The starting design is an 83-residue minibinder against TraM, a transcriptional repressor from Rhizobium.

Target: MVDKNANARISDSKTVLRPVLGLVEGLDPSQLRDVTIDAILKHRALRDEASASHLHLQDVLSAQARPEEVRFAERGYIGTMIALHAHQTALSTLLDALGYIPEVPPQQLSN

Starting design: QNVSKEQLDKFIKILEKTFPKAAEELKKETDYSPEELRELMFDLLNLEARESGKSEDQVELAYLLFANRLGIDGTKYYPFNFQ

Predicted structure:
């Protein structure tokens, strides 16, 4: 038997962070754009951290490391993914408030 | 499971300012499953970005906003995580 309440919540509403809305509600469009750009740059960093943690876990698994080493790498990956997902919800809330997808400064290449 | 028409319409309104061709294509069709619509969206965004010089960041942000409106897990459907 499927839980009707869980399905209804998933299909009918997007996730909104109300504290984020409260923080930006008084900003003019230029200020909101600047805050949104900062959040986009942080998303870029969180994505890179999650990718690095994923690669580390893959290395540990391919080396057939001890179970405790695998669990530690998995914990690290899960932590970076939680941070990334939480930030993505805030970023989606900011984009909705902004009402358009802004141009983003190009990422600097380290090579 | 059905995509909320209200949420899709709101997404299209945001999208059309940056990706007008993708937004127009999305208006034409409402019969896709959520998975089919996600794949179509990804293809439309990448095509328009290539043709119109939109950045990869803008494509990623559009897709992120789209995935959030479907209520999906970002790690399972986030194509930019592991290049």
């Amino acid at each position: 038997m499927v839980d009707k309440n869980a399905n209804a919540r998933i299909s009918d509403s997007k996730t909104v962070l109300r504290p984020v809305l409260g923080l930006v509600e008084g900003l003019d469009p230029s200020q909101l754009r600047d805050v949104t750009i900062d959040a986009i740059l942080k998303h870029r960093a969180l994505r890179d951290e999650a990718s690095a943690s994923h690669l580390h876990l893959q290395d540990v698994l391919s080396a057939q490391a001890r179970p405790e080493e695998v669990r530690f790498a998995e914990r690290g990956y899960i932590g970076t993914m939680i941070a990334l997902h939480a930030h993505q919800t805030a970023l989606s809330t900011l984009l909705d408030a902004l009402g358009y997808i802004p141009e983003v400064p190009p990422q600097q290449l380290s090579n | 499971q059905n995509v909320s028409k209200e949420q899709l319409d709101k997404f299209i309104k945001i999208l059309e300012k940056t990706f007008p061709k993708a937004a127009e294509e999305l208006k034409k069709e409402t019969d896709y499953s959520p998975e089919e619509l996600r794949e179509l969206m990804f293809d439309l965004l990448n095509l328009e970005a290539r043709e119109s010089g939109k950045s990869e960041d803008q494509v990623e942000l559009a897709y992120l906003l789209f995935a959030n409106r479907l209520g999906i897990d970002g790690t399972k459907y986030y194509p930019f995580n592991f290049q």

All structures and binding outcomes here are computed, and none comes from an assay.

The binder lays helix 4 along TraM. Its L61 sits among the target's I40, L91, L95 and I101, with binder L64 and L65 nearby. Binder D57, E60 and R69 form salt bridges with target R44, R47 and D96, respectively. Helix 1 meets the target loop around Y100, and the binder's tail reaches target H43, S51 and M81.

## Step 1: L64I

L64I against TraM: predicted favorable. This helix 4 residue keeps touching target Q88 and trades L91 for H43, while binder F80 gains packing on target R47, A50 and S51. Isoleucine's branched shape may seat the helix and tail better. The substitution is carried forward.

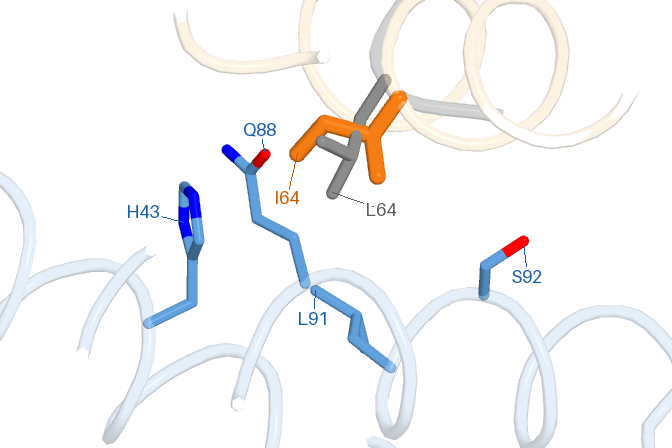
L64I beside target H43, Q88, L91 and S92, with the old side chain gray, the new one orange and target residues blue. Each close-up shows one of several predicted models, with close polar atoms joined by dashes; some don't hold up in repeat predictions, and the text doesn't count them.

## Step 2: Q7E/R69S/D73E

The Q7E/R69S/D73E change seems to do nothing for predicted binding and is set aside. In helix 1, E7 gains a salt bridge to target K14. S69 loses the bridge to target D96 but also removes a positive charge near K14, and loop residue 73 leaves target H85. Gains and losses may cancel.

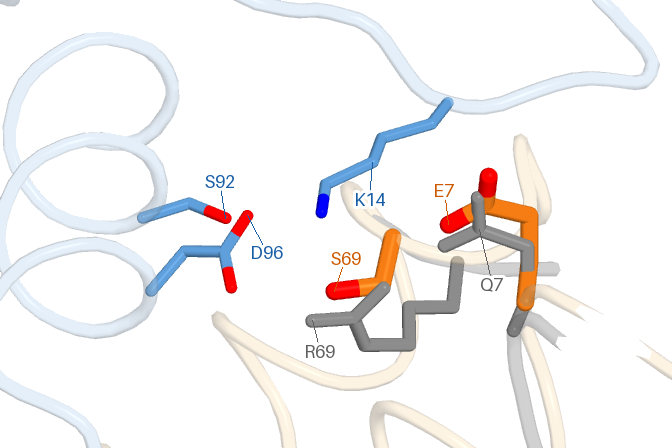
R69S and Q7E with target K14, S92 and D96.

## Step 3: L61Y/D73T

Of the best design so far and the L61Y/D73T variant, the former is predicted to bind far better. Y61 hydrogen-bonds to target H43 but leaves L95 and I101, and T73 loses target H85. Binder E60 and Y78 lose their contacts with H43, suggesting that the large ring crowds its neighbors.

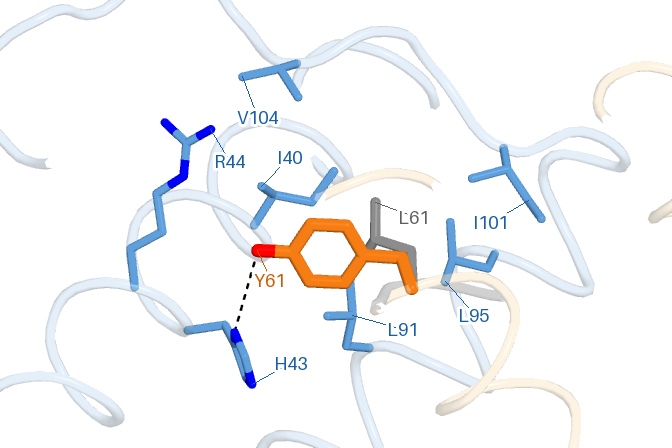
L61Y among target I40, H43, L91, L95 and I101.

## Step 4: Q58M

For Q58M, the prediction is unfavorable, and it is not kept. This helix 4 side chain moves from target I101 to E103 and V104, and binder I14 loses target D96. The new packing apparently does not repay those losses.

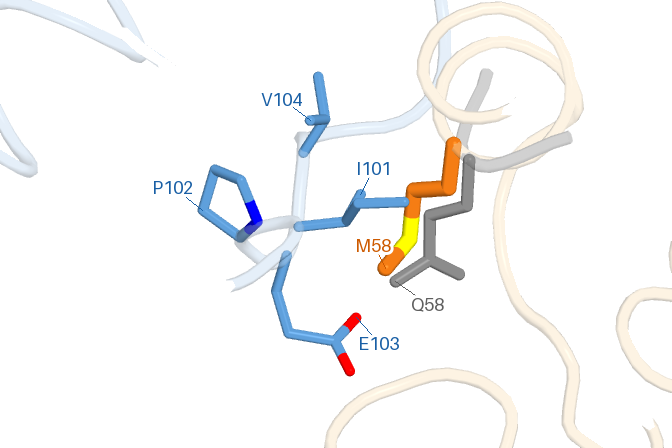
Q58M along target I101 to V104.

## Step 5: Q1S/G74L/F80M

Q1S/G74L/F80M appears to leave predicted binding unchanged and is dropped. Binder residue 1 has no lasting contact either way, and L74, like the glycine, only grazes target Q88. In the tail, M80 retains target S51, H54 and M81 but gives up R47, A50 and L84, so an aromatic ring seems dispensable here.

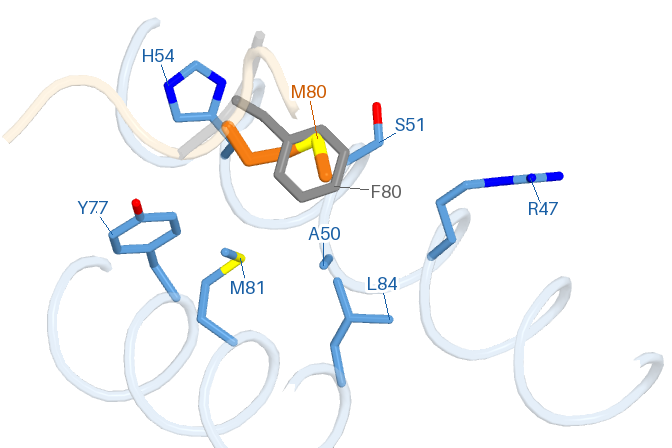
F80M with target R47, A50, S51, H54, M81 and L84.

## Step 6: L65H

Between the best design so far and the L65H variant, the model favors the former. Leucine packs on target S92 and L95; histidine keeps L95 and hydrogen-bonds to S92 and D96. However, binder Y78 and F80 lose some packing around target R47 to S51, which may outweigh the new bonds.

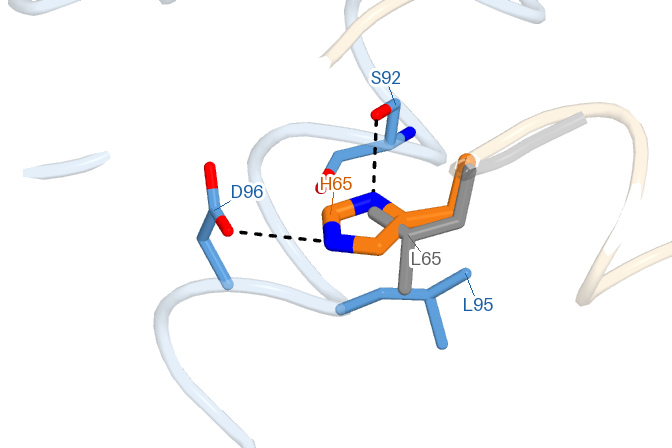
L65H beside target S92, L95 and D96.

## Step 7: Q7E/L61I

Q7E/L61I against TraM: predicted unfavorable, so it is discarded. E7 loses touch with target K14, and I61 keeps target I40, L95 and I101 but loses L91. Q7E also appeared in the neutral step 2, which points tentatively to a poor fit for isoleucine.

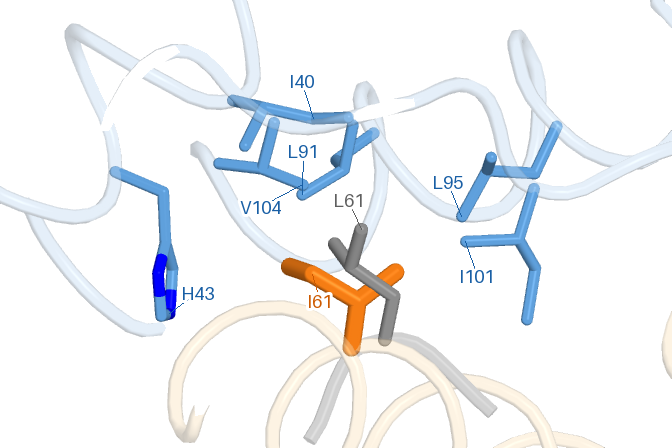
L61I among target I40, L91, L95 and I101.

## Step 8: L61Y

The L61Y change alone seems to hurt predicted binding badly and is left behind. Tyrosine again trades target L95 and I101 for H43, this time also touching V104. It suffices for a loss like that in step 3, probably because the ring is too bulky for this hydrophobic patch.

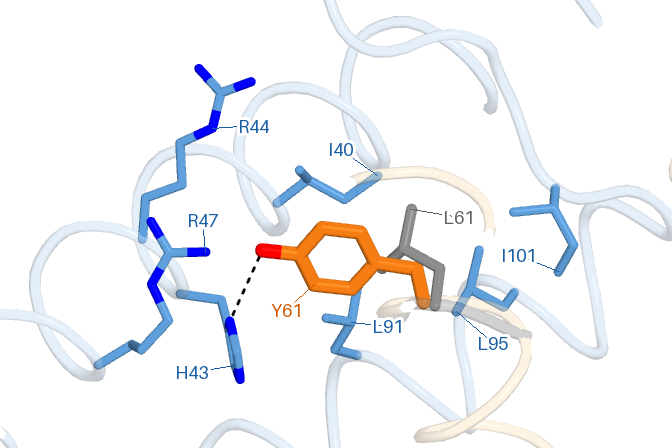
L61Y with target I40, H43, L91, L95 and I101.

## Step 9: Q58M/L61A/T75S

Of the best design so far and the Q58M/L61A/T75S variant, the better predicted binder is the variant. A61 touches only target I40, M58 moves onto target E103 and V104, and loop residue 75 releases target M81, L84, H85 and Q88. The pose shifts: binder K54 gains a salt bridge to target E103, and binder S55 a hydrogen bond to the V104 backbone.

Since Q58M alone was unfavorable, context matters. The small alanine may let the helix resettle, though no variant isolates it. All three substitutions are carried forward.

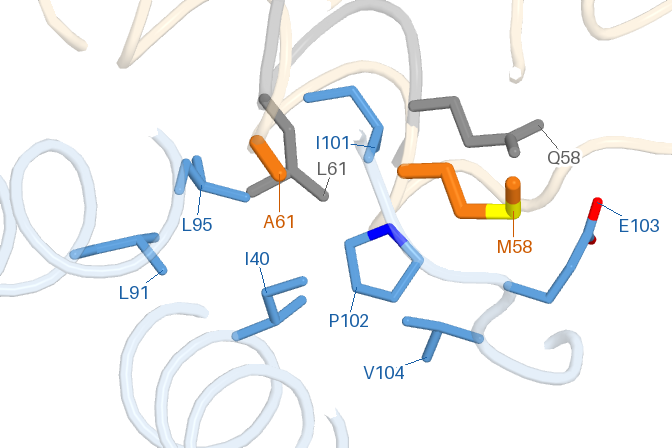
L61A and Q58M with target I40, L91, L95 and I101 to V104.

## Step 10: T18I/E60S/L65K

For T18I/E60S/L65K, the prediction is strongly unfavorable, and none is kept. I18 cannot make threonine's side-chain hydrogen bond to the target I101 backbone, and helix 1 loses its packing on target G99 and Y100. S60 gives up the salt bridge to target R47, while K65 gains one to D96. The cost cannot be assigned to any one substitution.

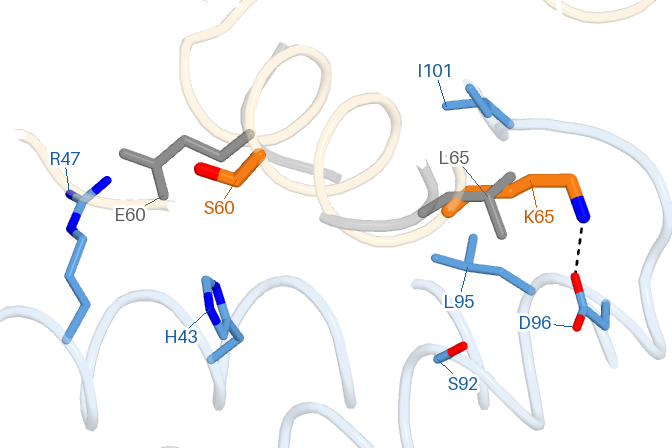
L65K and E60S with target H43, R47, S92, L95 and D96.

## Step 11: K54R/L65E

The K54R/L65E change seems to make no difference to predicted binding and is not adopted. Binder R54 preserves the salt bridge to target E103. E65 still packs on target L95, pairs with K14 and hydrogen-bonds to S92, but its charge lies near D96, which may offset those gains.

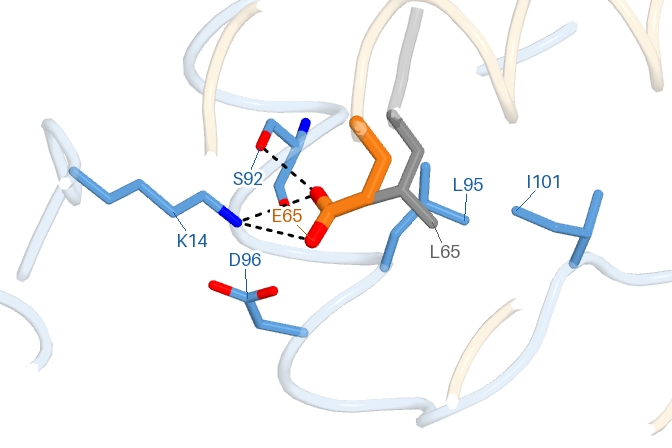
L65E with target K14, S92, L95 and D96.

## Step 12: Y77Q

Of the best design so far and the Y77Q variant, neither is predicted to bind better, so tyrosine stays. This binder loop position makes no lasting contact with TraM in either form, which probably explains the indifference.

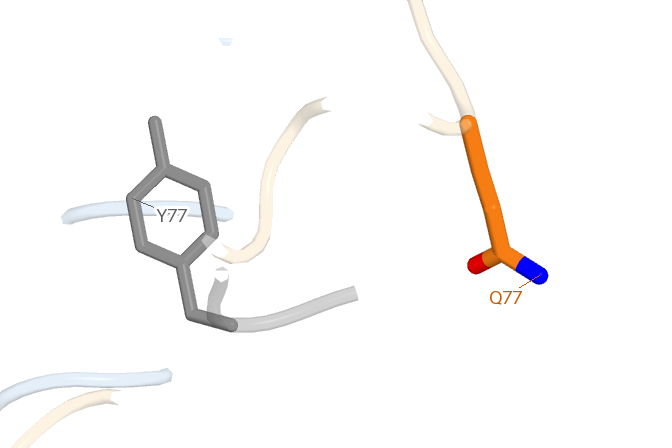
Y77Q, with the old binder laid onto the new pose and no target residue close enough to draw.

## Step 13: N68S/F82Q

N68S/F82Q against TraM: no predicted effect, and neither is retained. On helix 4, serine keeps asparagine's hydrogen bond to target S92. In the tail, Q82 gives up target A50, H54 and M81, but binder F80 picks up A50 and S51, perhaps compensating.

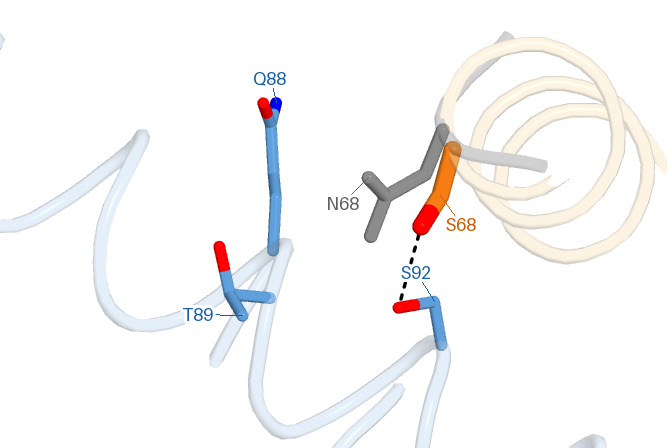
N68S beside target Q88, T89 and S92.

## Step 14: M58L

The M58L change seems to hurt predicted binding, so methionine stays. Leucine still packs on target E103 and V104, but the pose shifts: binder S55 and D57 lose V104, and binder A62 loses target I101. The shorter, branched side chain may fit this loop less readily than flexible methionine.

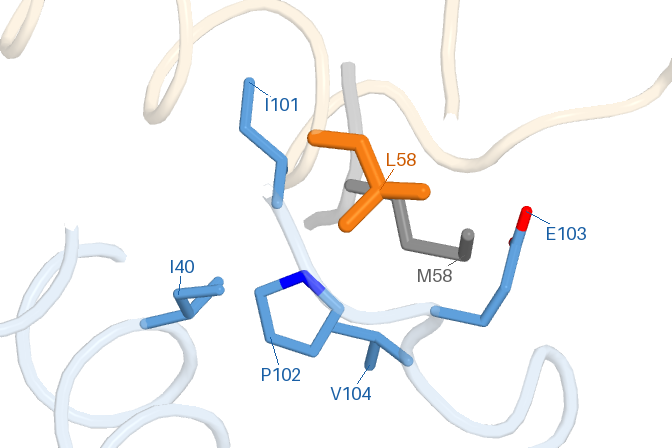
M58L with target I40 and I101 to V104.

## Step 15: N68H

The best design so far and the N68H variant are predicted to bind about equally, and asparagine stays. Histidine gives up the hydrogen bond to target S92 but packs on Q88, T89 and S92, apparently an even exchange.

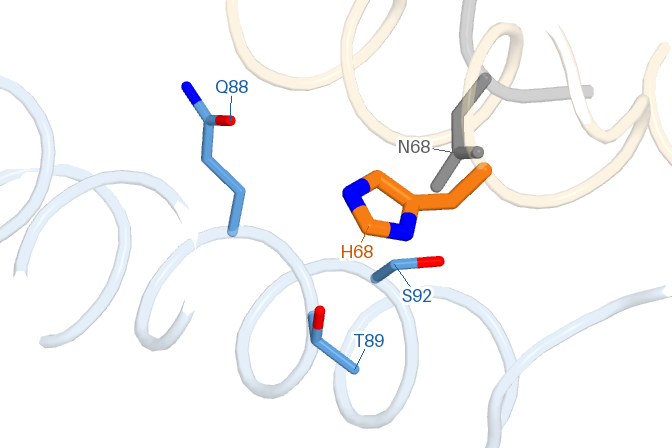
N68H beside target Q88, T89 and S92.

## Step 16: R69E/Y77F

For R69E/Y77F, the prediction is no effect, and the pair is dropped. Reversing the charge at binder position 69 swaps a salt bridge with target D96 for one with K14. Between these opposite charges, either sign probably meets both attraction and repulsion. Binder residue 77 stays off the interface.

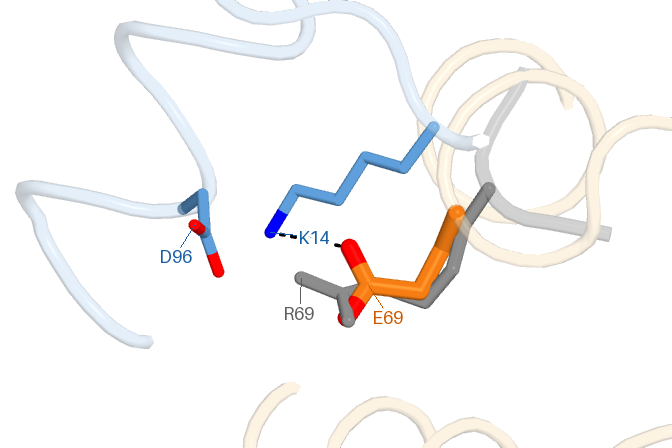
R69E with target K14 and D96.

## Step 17: E60Q

The E60Q change seems to do nothing for predicted binding and is not kept. Neutral glutamine loses the salt bridge to target R47 and only brushes H43 and R47. That bridge therefore appears to contribute little overall.

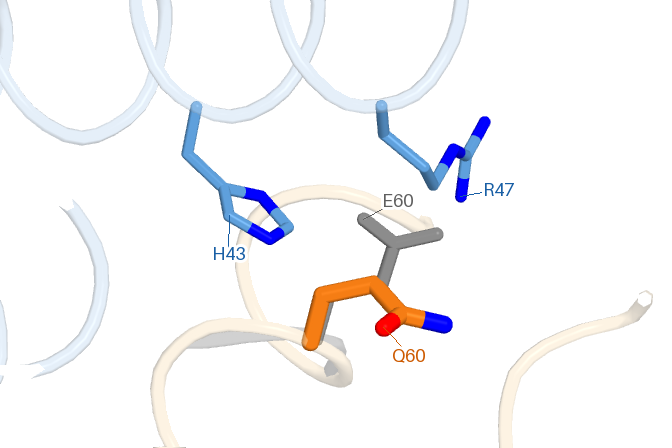
E60Q beside target H43 and R47.

## Step 18: S55N/R69P/F80N

Of the best design so far and the S55N/R69P/F80N variant, the former is the far better predicted binder. N55 keeps the hydrogen bond to target V104 but loses P106, P69 loses target D96, and N80 leaves target R47. Serine and glutamate were tolerated at binder position 69, so proline's distortion of the helix is a likelier cause than the lost bridge. The other substitutions may contribute too.

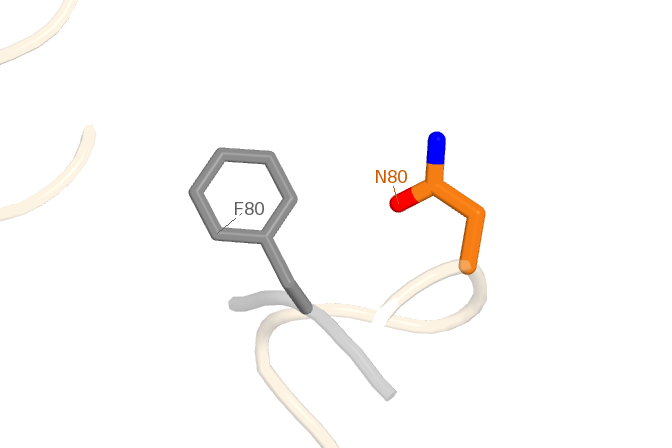
F80N, with the old binder laid onto the new pose and no target residue close enough to draw.

## Step 19: S4D/G74L

S4D/G74L against TraM: predicted favorable, and both are kept. Binder residue 4 has no lasting contact before or after, while L74 in the loop now packs on target Q88. Binder E60 also gains target H43, and binder P79 gains A50. The added packing may help, but G74L was part of the neutral step 5 and is never tested alone.

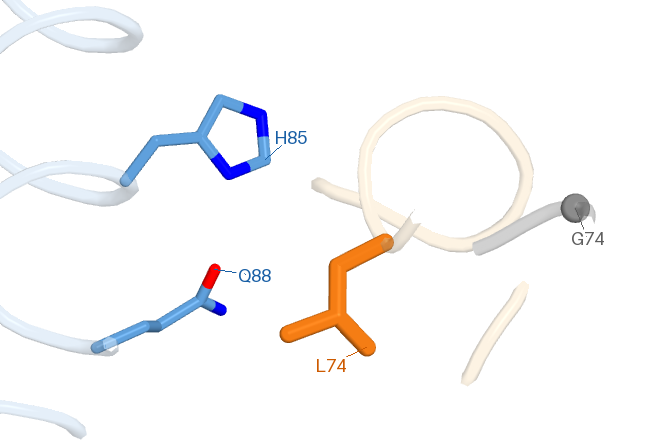
G74L with target H85 and Q88, the old binder laid onto the new pose.

## The final design

The overall best carries S4D/Q58M/L61A/L64I/G74L/T75S. It is predicted to bind far better than the start, with a confidently modelled interface.

Final design: QNVDKEQLDKFIKILEKTFPKAAEELKKETDYSPEELRELMFDLLNLEARESGKSEDMVEAAYILFANRLGIDLSKYYPFNFQ

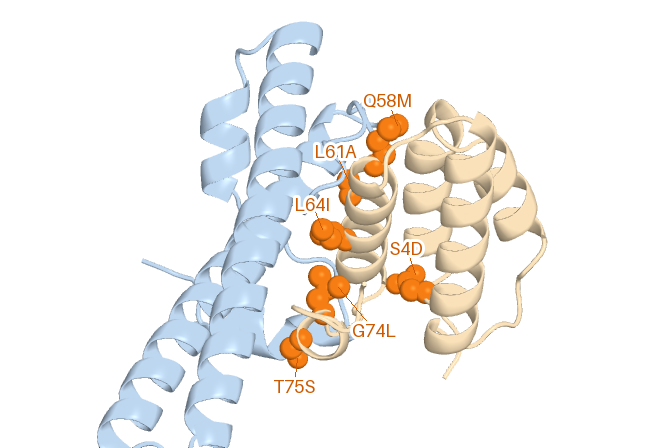
The final complex, with TraM pale blue, the binder pale orange and side chains that differ from the start as orange spheres.

## What TraM wants from a binder

The predictions favor a well-seated helix 4: isoleucine at 64 against target H43 and Q88, and a small alanine at 61 against target I40, together with methionine at 58 on target E103 and V104. Binder L65 covers target L95, and binder D57 pairs with R44.

The favored design also holds the target's C-terminal loop. Binder I14 and K17 pack on Y100, the hydroxyl-bearing T18 and S55 bond to its backbone, and a positive residue at 54 meets E103. Binder L74 and Y78 to F80 add largely hydrophobic packing around target Q88 and R47 to H54.

Binder positions 60, 68, 69 and 77 tolerate the right kinds of replacement, including losses of charge at 60 and 69, and extra polar contacts alone do not reliably help. The predictions disfavor tyrosine at 61, histidine at 65 and leucine at 58. Less certainly, they argue against isoleucine at 61, proline at 69 and combinations that loosen helix 1 or the tail.